The starting design is a 121-residue nanobody modelled against glutathione peroxidase, where it sits across a patch of loops and neighbouring helices.

Target sequence: MAVKDFVNDTIAQNQVTIFSKSWCPYCKRAKGLFASDYSDVKVKVIELDERDDGDAIQAALLELTGQRTVPNVFINKKHVGGSDAVYALHAKDGVAPLLA

Starting binder sequence: QVQLVESGGGMVQPGGSLRLSCAASGFTFSDYLMSWVRRAPGKGPEWVSVIGIPADLVVYADSVEGRFTISRDNAKNTLYLQMNSLKPEDTALYYCARFDKKYYPEGPAYWGQGTQVTVSS

Folding the sequences together gives this model.
Amino acid sequence: MAVKDFVNDTIAQNQVTIFSKSWCPYCKRAKGLFASDYSDVKVKVIELDERDDGDAIQAALLELTGQRTVPNVFINKKHVGGSDAVYALHAKDGVAPLLA
Amino acid sequence: QVQLVESGGGMVQPGGSLRLSCAASGFTFSDYLMSWVRRAPGKGPEWVSVIGIPADLVVYADSVEGRFTISRDNAKNTLYLQMNSLKPEDTALYYCARFDKKYYPEGPAYWGQGTQVTVSS
Repeated sequence: MAVKDFVNDTIAQNQVTIFSKSWCPYCKRAKGLFASDYSDVKVKVIELDERDDGDAIQAALLELTGQRTVPNVFINKKHVGGSDAVYALHAKDGVAPLLA
Repeated sequence: QVQLVESGGGMVQPGGSLRLSCAASGFTFSDYLMSWVRRAPGKGPEWVSVIGIPADLVVYADSVEGRFTISRDNAKNTLYLQMNSLKPEDTALYYCARFDKKYYPEGPAYWGQGTQVTVSS
């Protein structure tokens, strides 16, 4: 499966997708928000540093979204952004409408 | 110009403790994610812990969580690793590492020379 197809399929198949690196404290922070405040929502996490094709996935995400950084968060196909973006959206009650 | 100098390593018995320090110079220390990385004999680098901005944003590798504590003192440009309940598998050369702001997702970009930690009975 081509990396771009994998990325698009993962985003399409999951209500929330977080492209992450296991060593990244901002990735931990983003996962924590969903675990605490949206605990009934299944979150698909792809740990790029634990995959051989992680660099290729990251490049595909940059091409798709303009964002190279992790965490890279999608809700129902919509690109939300990184940790700061998802927390900002949460603070204005914007996450729940995207989950619907 | 970026300099990272690790200290505090040594020989200790299993169950013991050590505190590593890393003196940083040549950059604005408080602006950067910092990390401890270790290299065991015959193995490649393994990330141990990362500390973010603010300093309460920390992560640990599963193998050290609950035993090691990363911290930073931005006024002293110093990174620390408190290592408790040390095991023989913690034996390694421990490096202080700094991330590159441009390439955060690539992992740490600058490394010190390391300080040796040896855990043996």

Numbering runs sequentially along each chain, not by an antibody scheme. Binder residues W47, V50, V59 and F99 gather around target W23, while binder L33 and L57 rest against target Y26. In CDR3, binder P105 makes a backbone hydrogen bond to target K21, and binder E106 forms a salt bridge with target R68 while lying near the similarly charged target D55.

All structures and binding outcomes here are computed, not measured. Each step alters the running best, initially the starting design. Residues belong to the binder unless marked as the target's.

Problem: Is the binder predicted to bind the target better with L33Y?

Solution: No, worse. The CDR1 leucine lies against target Y26, and with tyrosine the binder cannot be placed reliably. A bulky ring may fit poorly here.

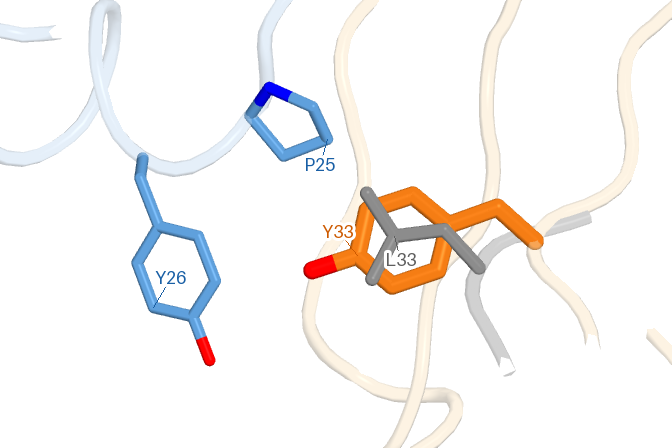
L33Y beside target P25 and Y26, with the old side chain gray, the new one orange and target residues blue. These views use one predicted model apiece and draw its polar contacts as dashes; only those that persist from model to model count as bonds in the text.

Problem: Compare the L57G and V59I variant with the running best: which is expected to bind more tightly?

Solution: The running best. In CDR2, L57 contacts target Y26 and R29, and V59 covers target W23, C24, P25 and K28. The variant's position is uncertain. Glycine removes a hydrophobic side chain and isoleucine adds bulk, so either could be responsible.

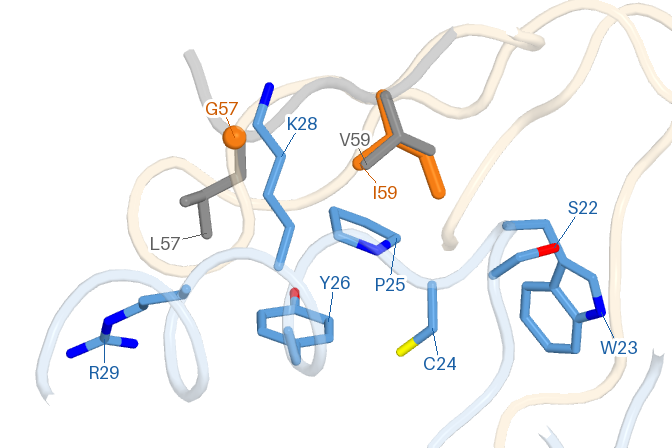
L57G and V59I laid onto the earlier design's pose, near target W23, P25, Y26, K28 and R29.

Problem: Would a variant with F99Y and G107K be expected to lose grip on the target?

Solution: No, its predicted grip stays about the same. In CDR3, tyrosine meets target W23 as phenylalanine does, suggesting that either ring serves. G107 only grazes that tryptophan, and lysine finds no lasting partner. Neither change is kept.

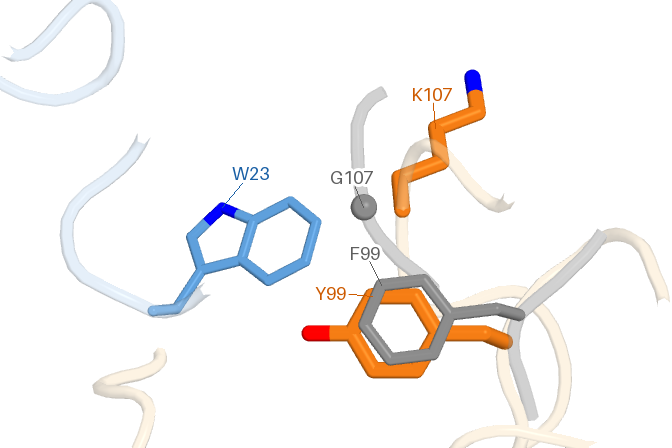
F99Y and G107K with target W23.

Problem: Rate L33H with G52V as positive, negative or null for predicted affinity.

Solution: Strongly negative, most likely. L33 leans on target Y26, and G52 in CDR2 skims target P25 and Y26. The variant has no dependable placement. Histidine's polarity or valine's bulk could disturb this corner, but their effects cannot be separated.

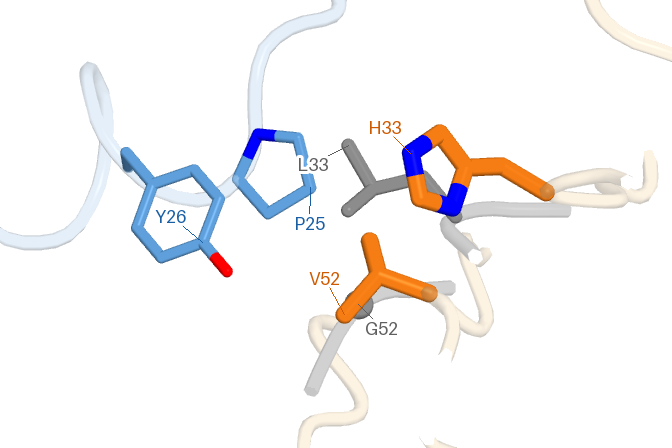
L33H and G52V with target P25 and Y26.

Problem: Does modelled binding improve with V50S and G107L?

Solution: No, it worsens. V50 in CDR2 presses against target W23 and P25, while G107 brushes that same tryptophan. The new contacts are uncertain. Serine may give up useful hydrophobic surface, or leucine may distort CDR3.

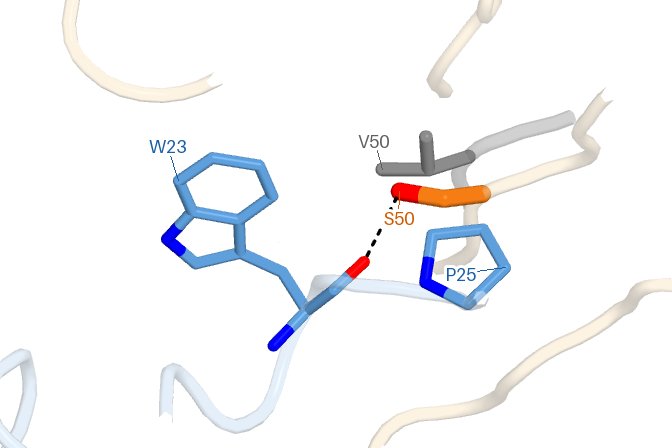
V50S with target W23 and P25.

Problem: Which is predicted to bind more tightly, the F99H variant or the running best?

Solution: Neither; they look equivalent. Histidine preserves the contact with target W23, so a flat aromatic ring seems sufficient even when smaller and more polar. F99 stays.

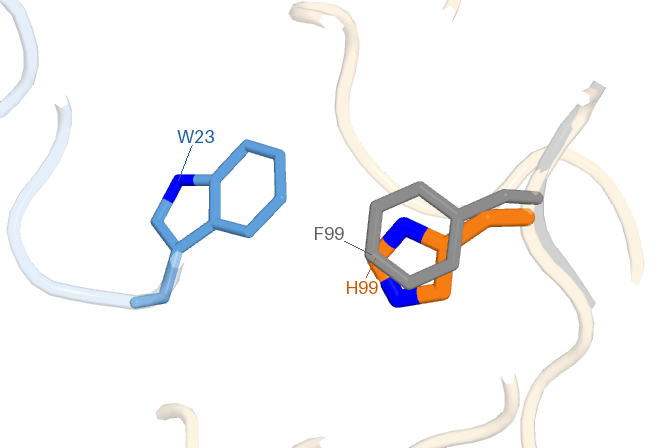
F99H with target W23.

Problem: If the P105E variant were made, would its grip be expected to loosen?

Solution: No, it is predicted to tighten. Glutamate keeps proline's backbone hydrogen bond to target K21 and contact with target T69, and adds a salt bridge to target R68. Y104 gains a hydrogen bond to the backbone of target V70, while I53 loses its backbone bond to target Y26. A polar, more flexible residue may help CDR3 settle against these loops. P105E joins the running best.

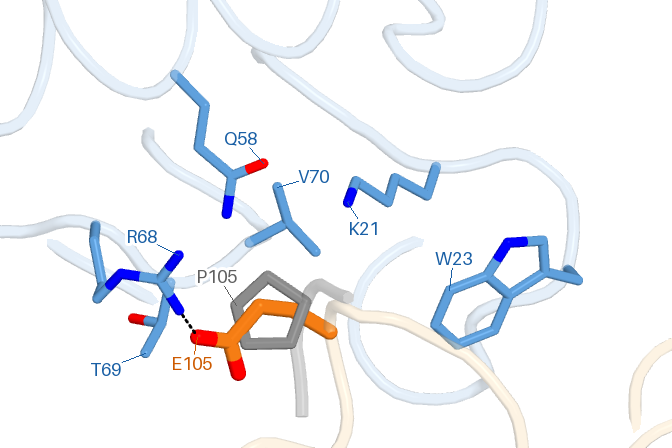
P105E with target K21, R68, T69 and V70.

Problem: Rate V58T as positive, negative or null for computed affinity.

Solution: Null, most likely. This CDR2 position bonds to target K28 through its backbone, which the similarly shaped threonine also does. The running best is unchanged.

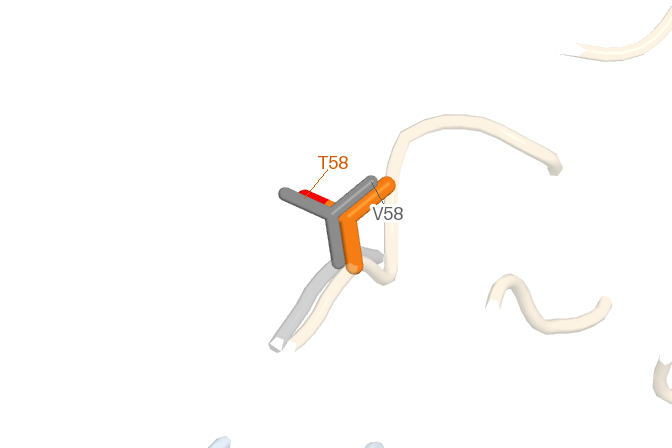
V58T, with no target residue close enough to be drawn.

Problem: Is the binder predicted to bind better with G52A?

Solution: No, about the same. Glycine now only skims target P25, whereas alanine rests against target P25 and Y26. The methyl group apparently fits without adding much, and it is not kept.

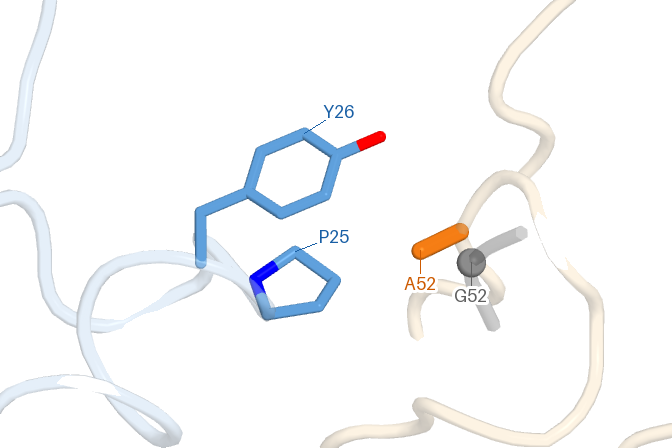
G52A with target P25 and Y26.

Problem: Compare the F99H and Y104D variant with the running best: which has tighter modelled binding?

Solution: The running best. H99 still meets target W23. In CDR3, however, aspartate loses tyrosine's contact with target Y26 and hydrogen bond to the backbone of target V70, and merely grazes target W23. Y103 now contacts target Y26 and the I53 bond returns, without making up the difference. Since F99H alone is neutral in the starting design, Y104D is the likelier cause.

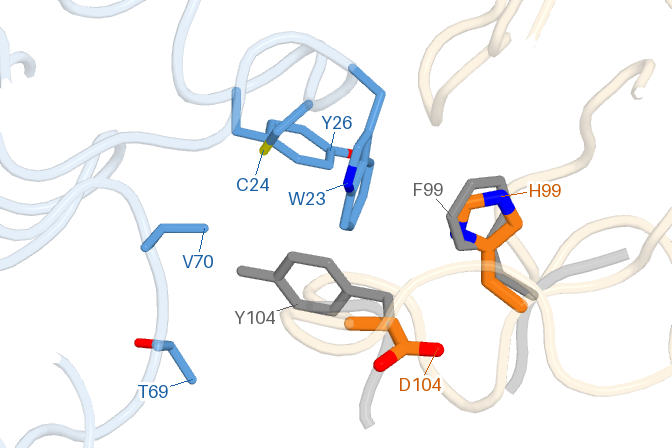
F99H and Y104D with target W23, Y26, T69 and V70.

Problem: Would the L33V variant be expected to lose grip?

Solution: Yes, its predicted grip loosens. Valine still touches target Y26 and the I53 backbone bond returns, so the contacts do not explain the loss. Perhaps the shorter side chain covers the ring less well.

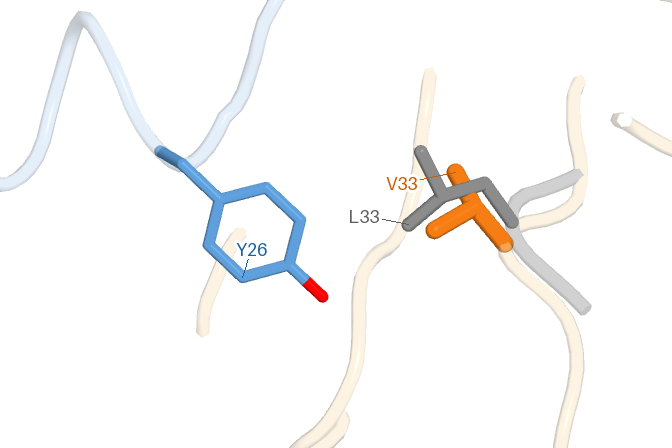
L33V with target Y26.

Problem: Is F99V positive, negative or null for predicted affinity?

Solution: Strongly negative, most likely. Valine still reaches target W23, but other CDR3 contacts disappear: Y104's hydrogen bond to target V70, E105's contact with target T69 and E106's salt bridge to target R68. Since tyrosine and histidine are tolerated, a ring at 99 probably helps position the whole loop.

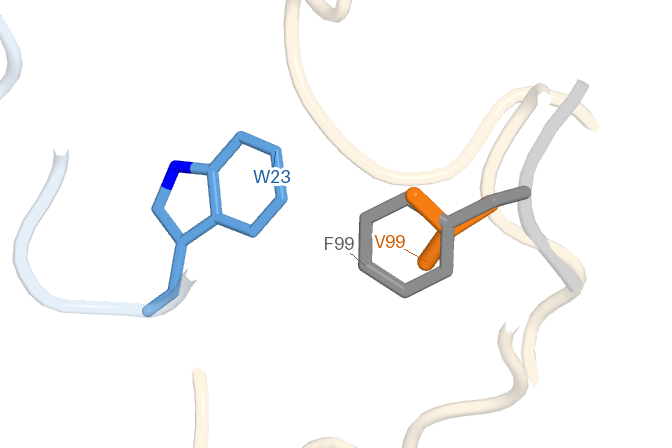
F99V with target W23.

Problem: Does computed binding improve with E105S and E106K?

Solution: No, it worsens. Both glutamates' salt bridges to target R68 vanish, though Y103 now lies against that arginine. S105 retains the contacts with target K21 and T69 and bonds to the backbone of target V70, while K106 scarcely reaches target K21. Lysine may be repelled by this positive patch, but this step does not isolate it.

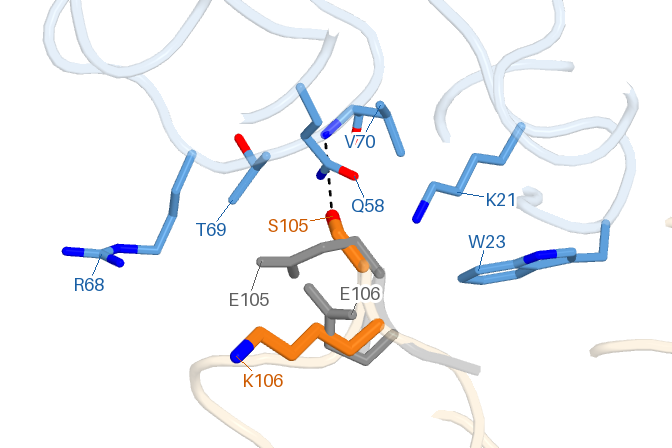
E105S and E106K with target K21, R68, T69 and V70.

Problem: Which is expected to bind more tightly, the E105L variant or the running best?

Solution: The running best. Leucine keeps the backbone bond to target K21 and touches target T69 and V70, but loses the salt bridge to target R68. Y104 also leaves target Y26, while the I53 bond returns. This site seems to prefer a side chain capable of polar bonding.

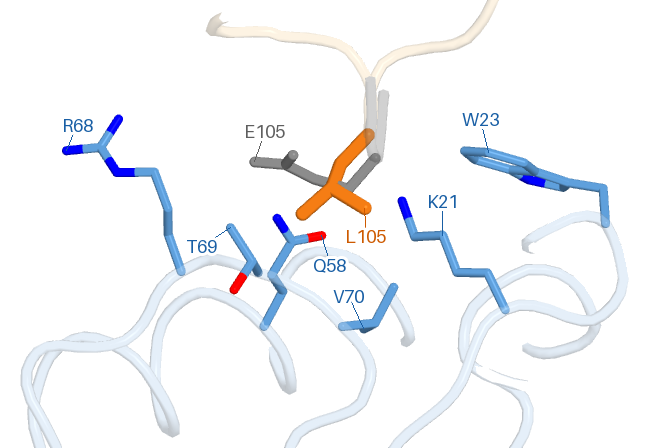
E105L with target K21, R68, T69 and V70.

Problem: Would a variant with L33I and L57Y be predicted to lose grip?

Solution: Yes, its modelled grip loosens. I33 still meets target Y26. Y57 keeps leucine's contacts with target Y26 and R29 and adds a hydrogen bond to that arginine, and I53 regains its backbone bond. These contacts do not account for the decline, and neither change can be singled out.

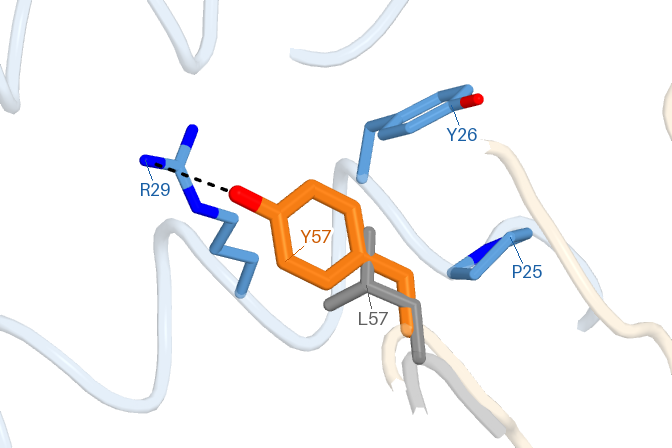
L57Y with target P25, Y26 and R29.

Problem: Rate V50I with V58L as positive, negative or null for predicted affinity.

Solution: Strongly negative, most likely. V50 nestles against target W23 and P25, and V58's backbone bonds to target K28. With both enlarged, no reliable arrangement emerges. Crowding at 50 is plausible, though leucine at 58 may also contribute.

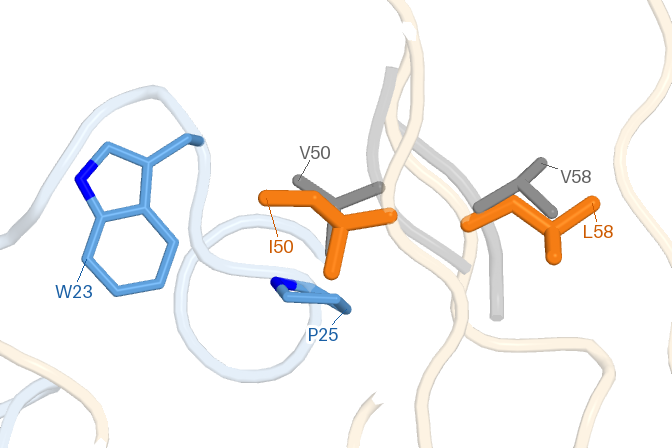
V50I and V58L with target W23 and P25.

Problem: Is the binder expected to bind better with V50W and V58Y?

Solution: No, far worse. Large rings replace the same valines, and the contacts with target W23, P25 and K28 can no longer be traced with confidence. Tryptophan may overfill the space at 50, but again the changes are not separated.

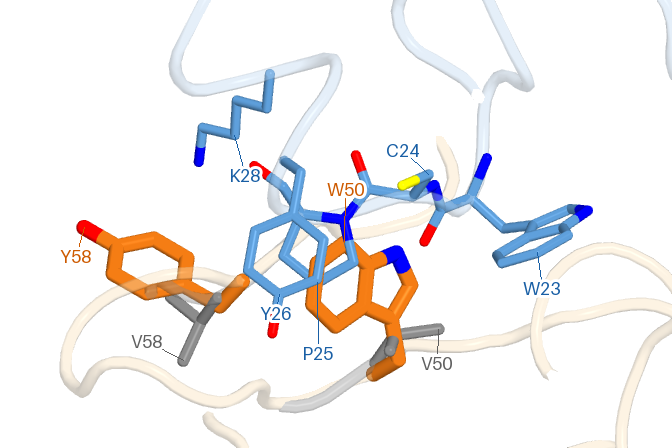
V50W and V58Y laid onto the earlier design's pose, near target W23, P25, Y26 and K28.

Problem: Compare the E106W variant with the running best: which is predicted to bind more tightly?

Solution: Neither; they look equivalent. Tryptophan trades the salt bridge to target R68 for contact with target D55 and Q58. The arginine instead gains a backbone hydrogen bond from K102 and contact with Y103, which may offset the loss. E106 stays.

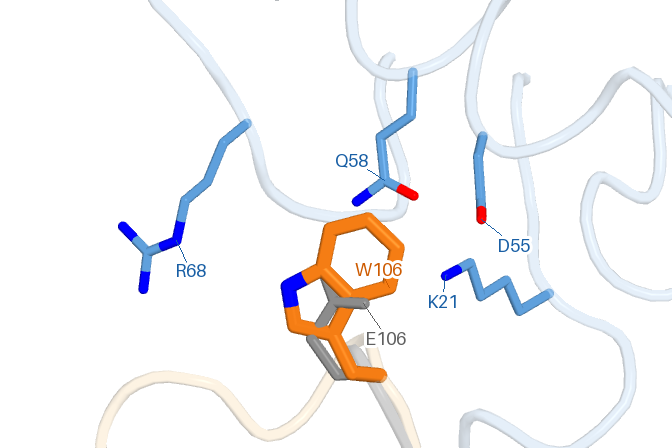
E106W with target K21, D55, Q58 and R68.

Problem: Would a variant with V58T and E105S be expected to lose grip?

Solution: No, its predicted grip tightens. T58 keeps the backbone bond to target K28. S105 maintains the contacts with target K21 and T69 but exchanges the salt bridge to target R68 for a hydrogen bond to the backbone of target V70. E106 still pairs with the arginine and gains a hydrogen bond to target Q58. Because V58T alone is neutral, serine probably supplies the gain, which also suggests that lysine causes the loss seen with E105S and E106K. V58T and E105S both join the running best.

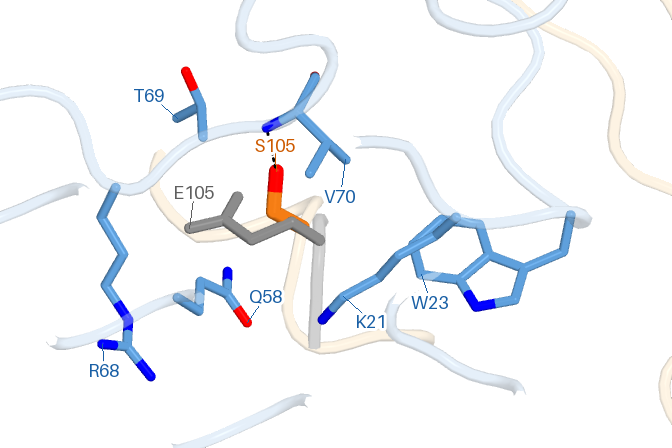
E105S with target K21, Q58, R68, T69 and V70.

The best design overall differs from the start by V58T and P105S. Its predicted binding is far better than the starting design's, and its interface is modelled with moderate confidence.

Final binder sequence: QVQLVESGGGMVQPGGSLRLSCAASGFTFSDYLMSWVRRAPGKGPEWVSVIGIPADLTVYADSVEGRFTISRDNAKNTLYLQMNSLKPEDTALYYCARFDKKYYSEGPAYWGQGTQVTVSS

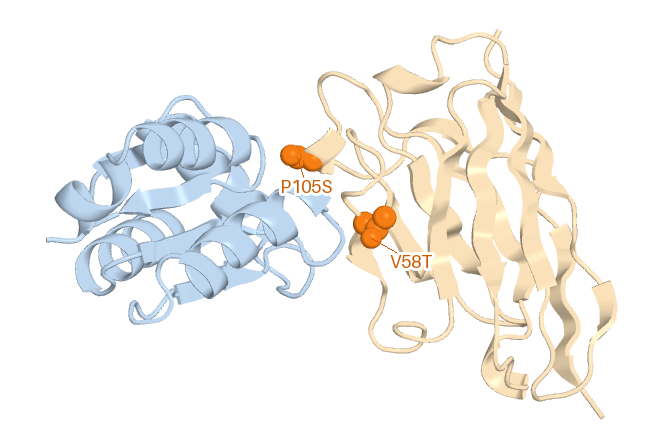
The whole final complex, with the target pale blue, the binder pale orange and the side chains that differ from the start as orange spheres.

The predictions favor a closely fitted hydrophobic surface around target W23, P25 and Y26, built from L33, framework W47, V50, L57 and V59. Leucine is the preferred residue among those tried at 33. Replacements at 50, 57 and 59 fare poorly, though all come paired with another change. Position 99 appears to need an aromatic ring, 52 accepts glycine or alanine, and 58 accepts valine or threonine for its backbone bond to target K28.

Along target R68, T69 and V70, the predictions favor tyrosine at 104 and a polar residue at 105, with serine ahead of glutamate. Either glutamate or tryptophan serves at 106. They argue against valine at 99 and leucine at 105 and, less directly, against aspartate at 104, lysine at 106 and extra bulk at 50 and 58.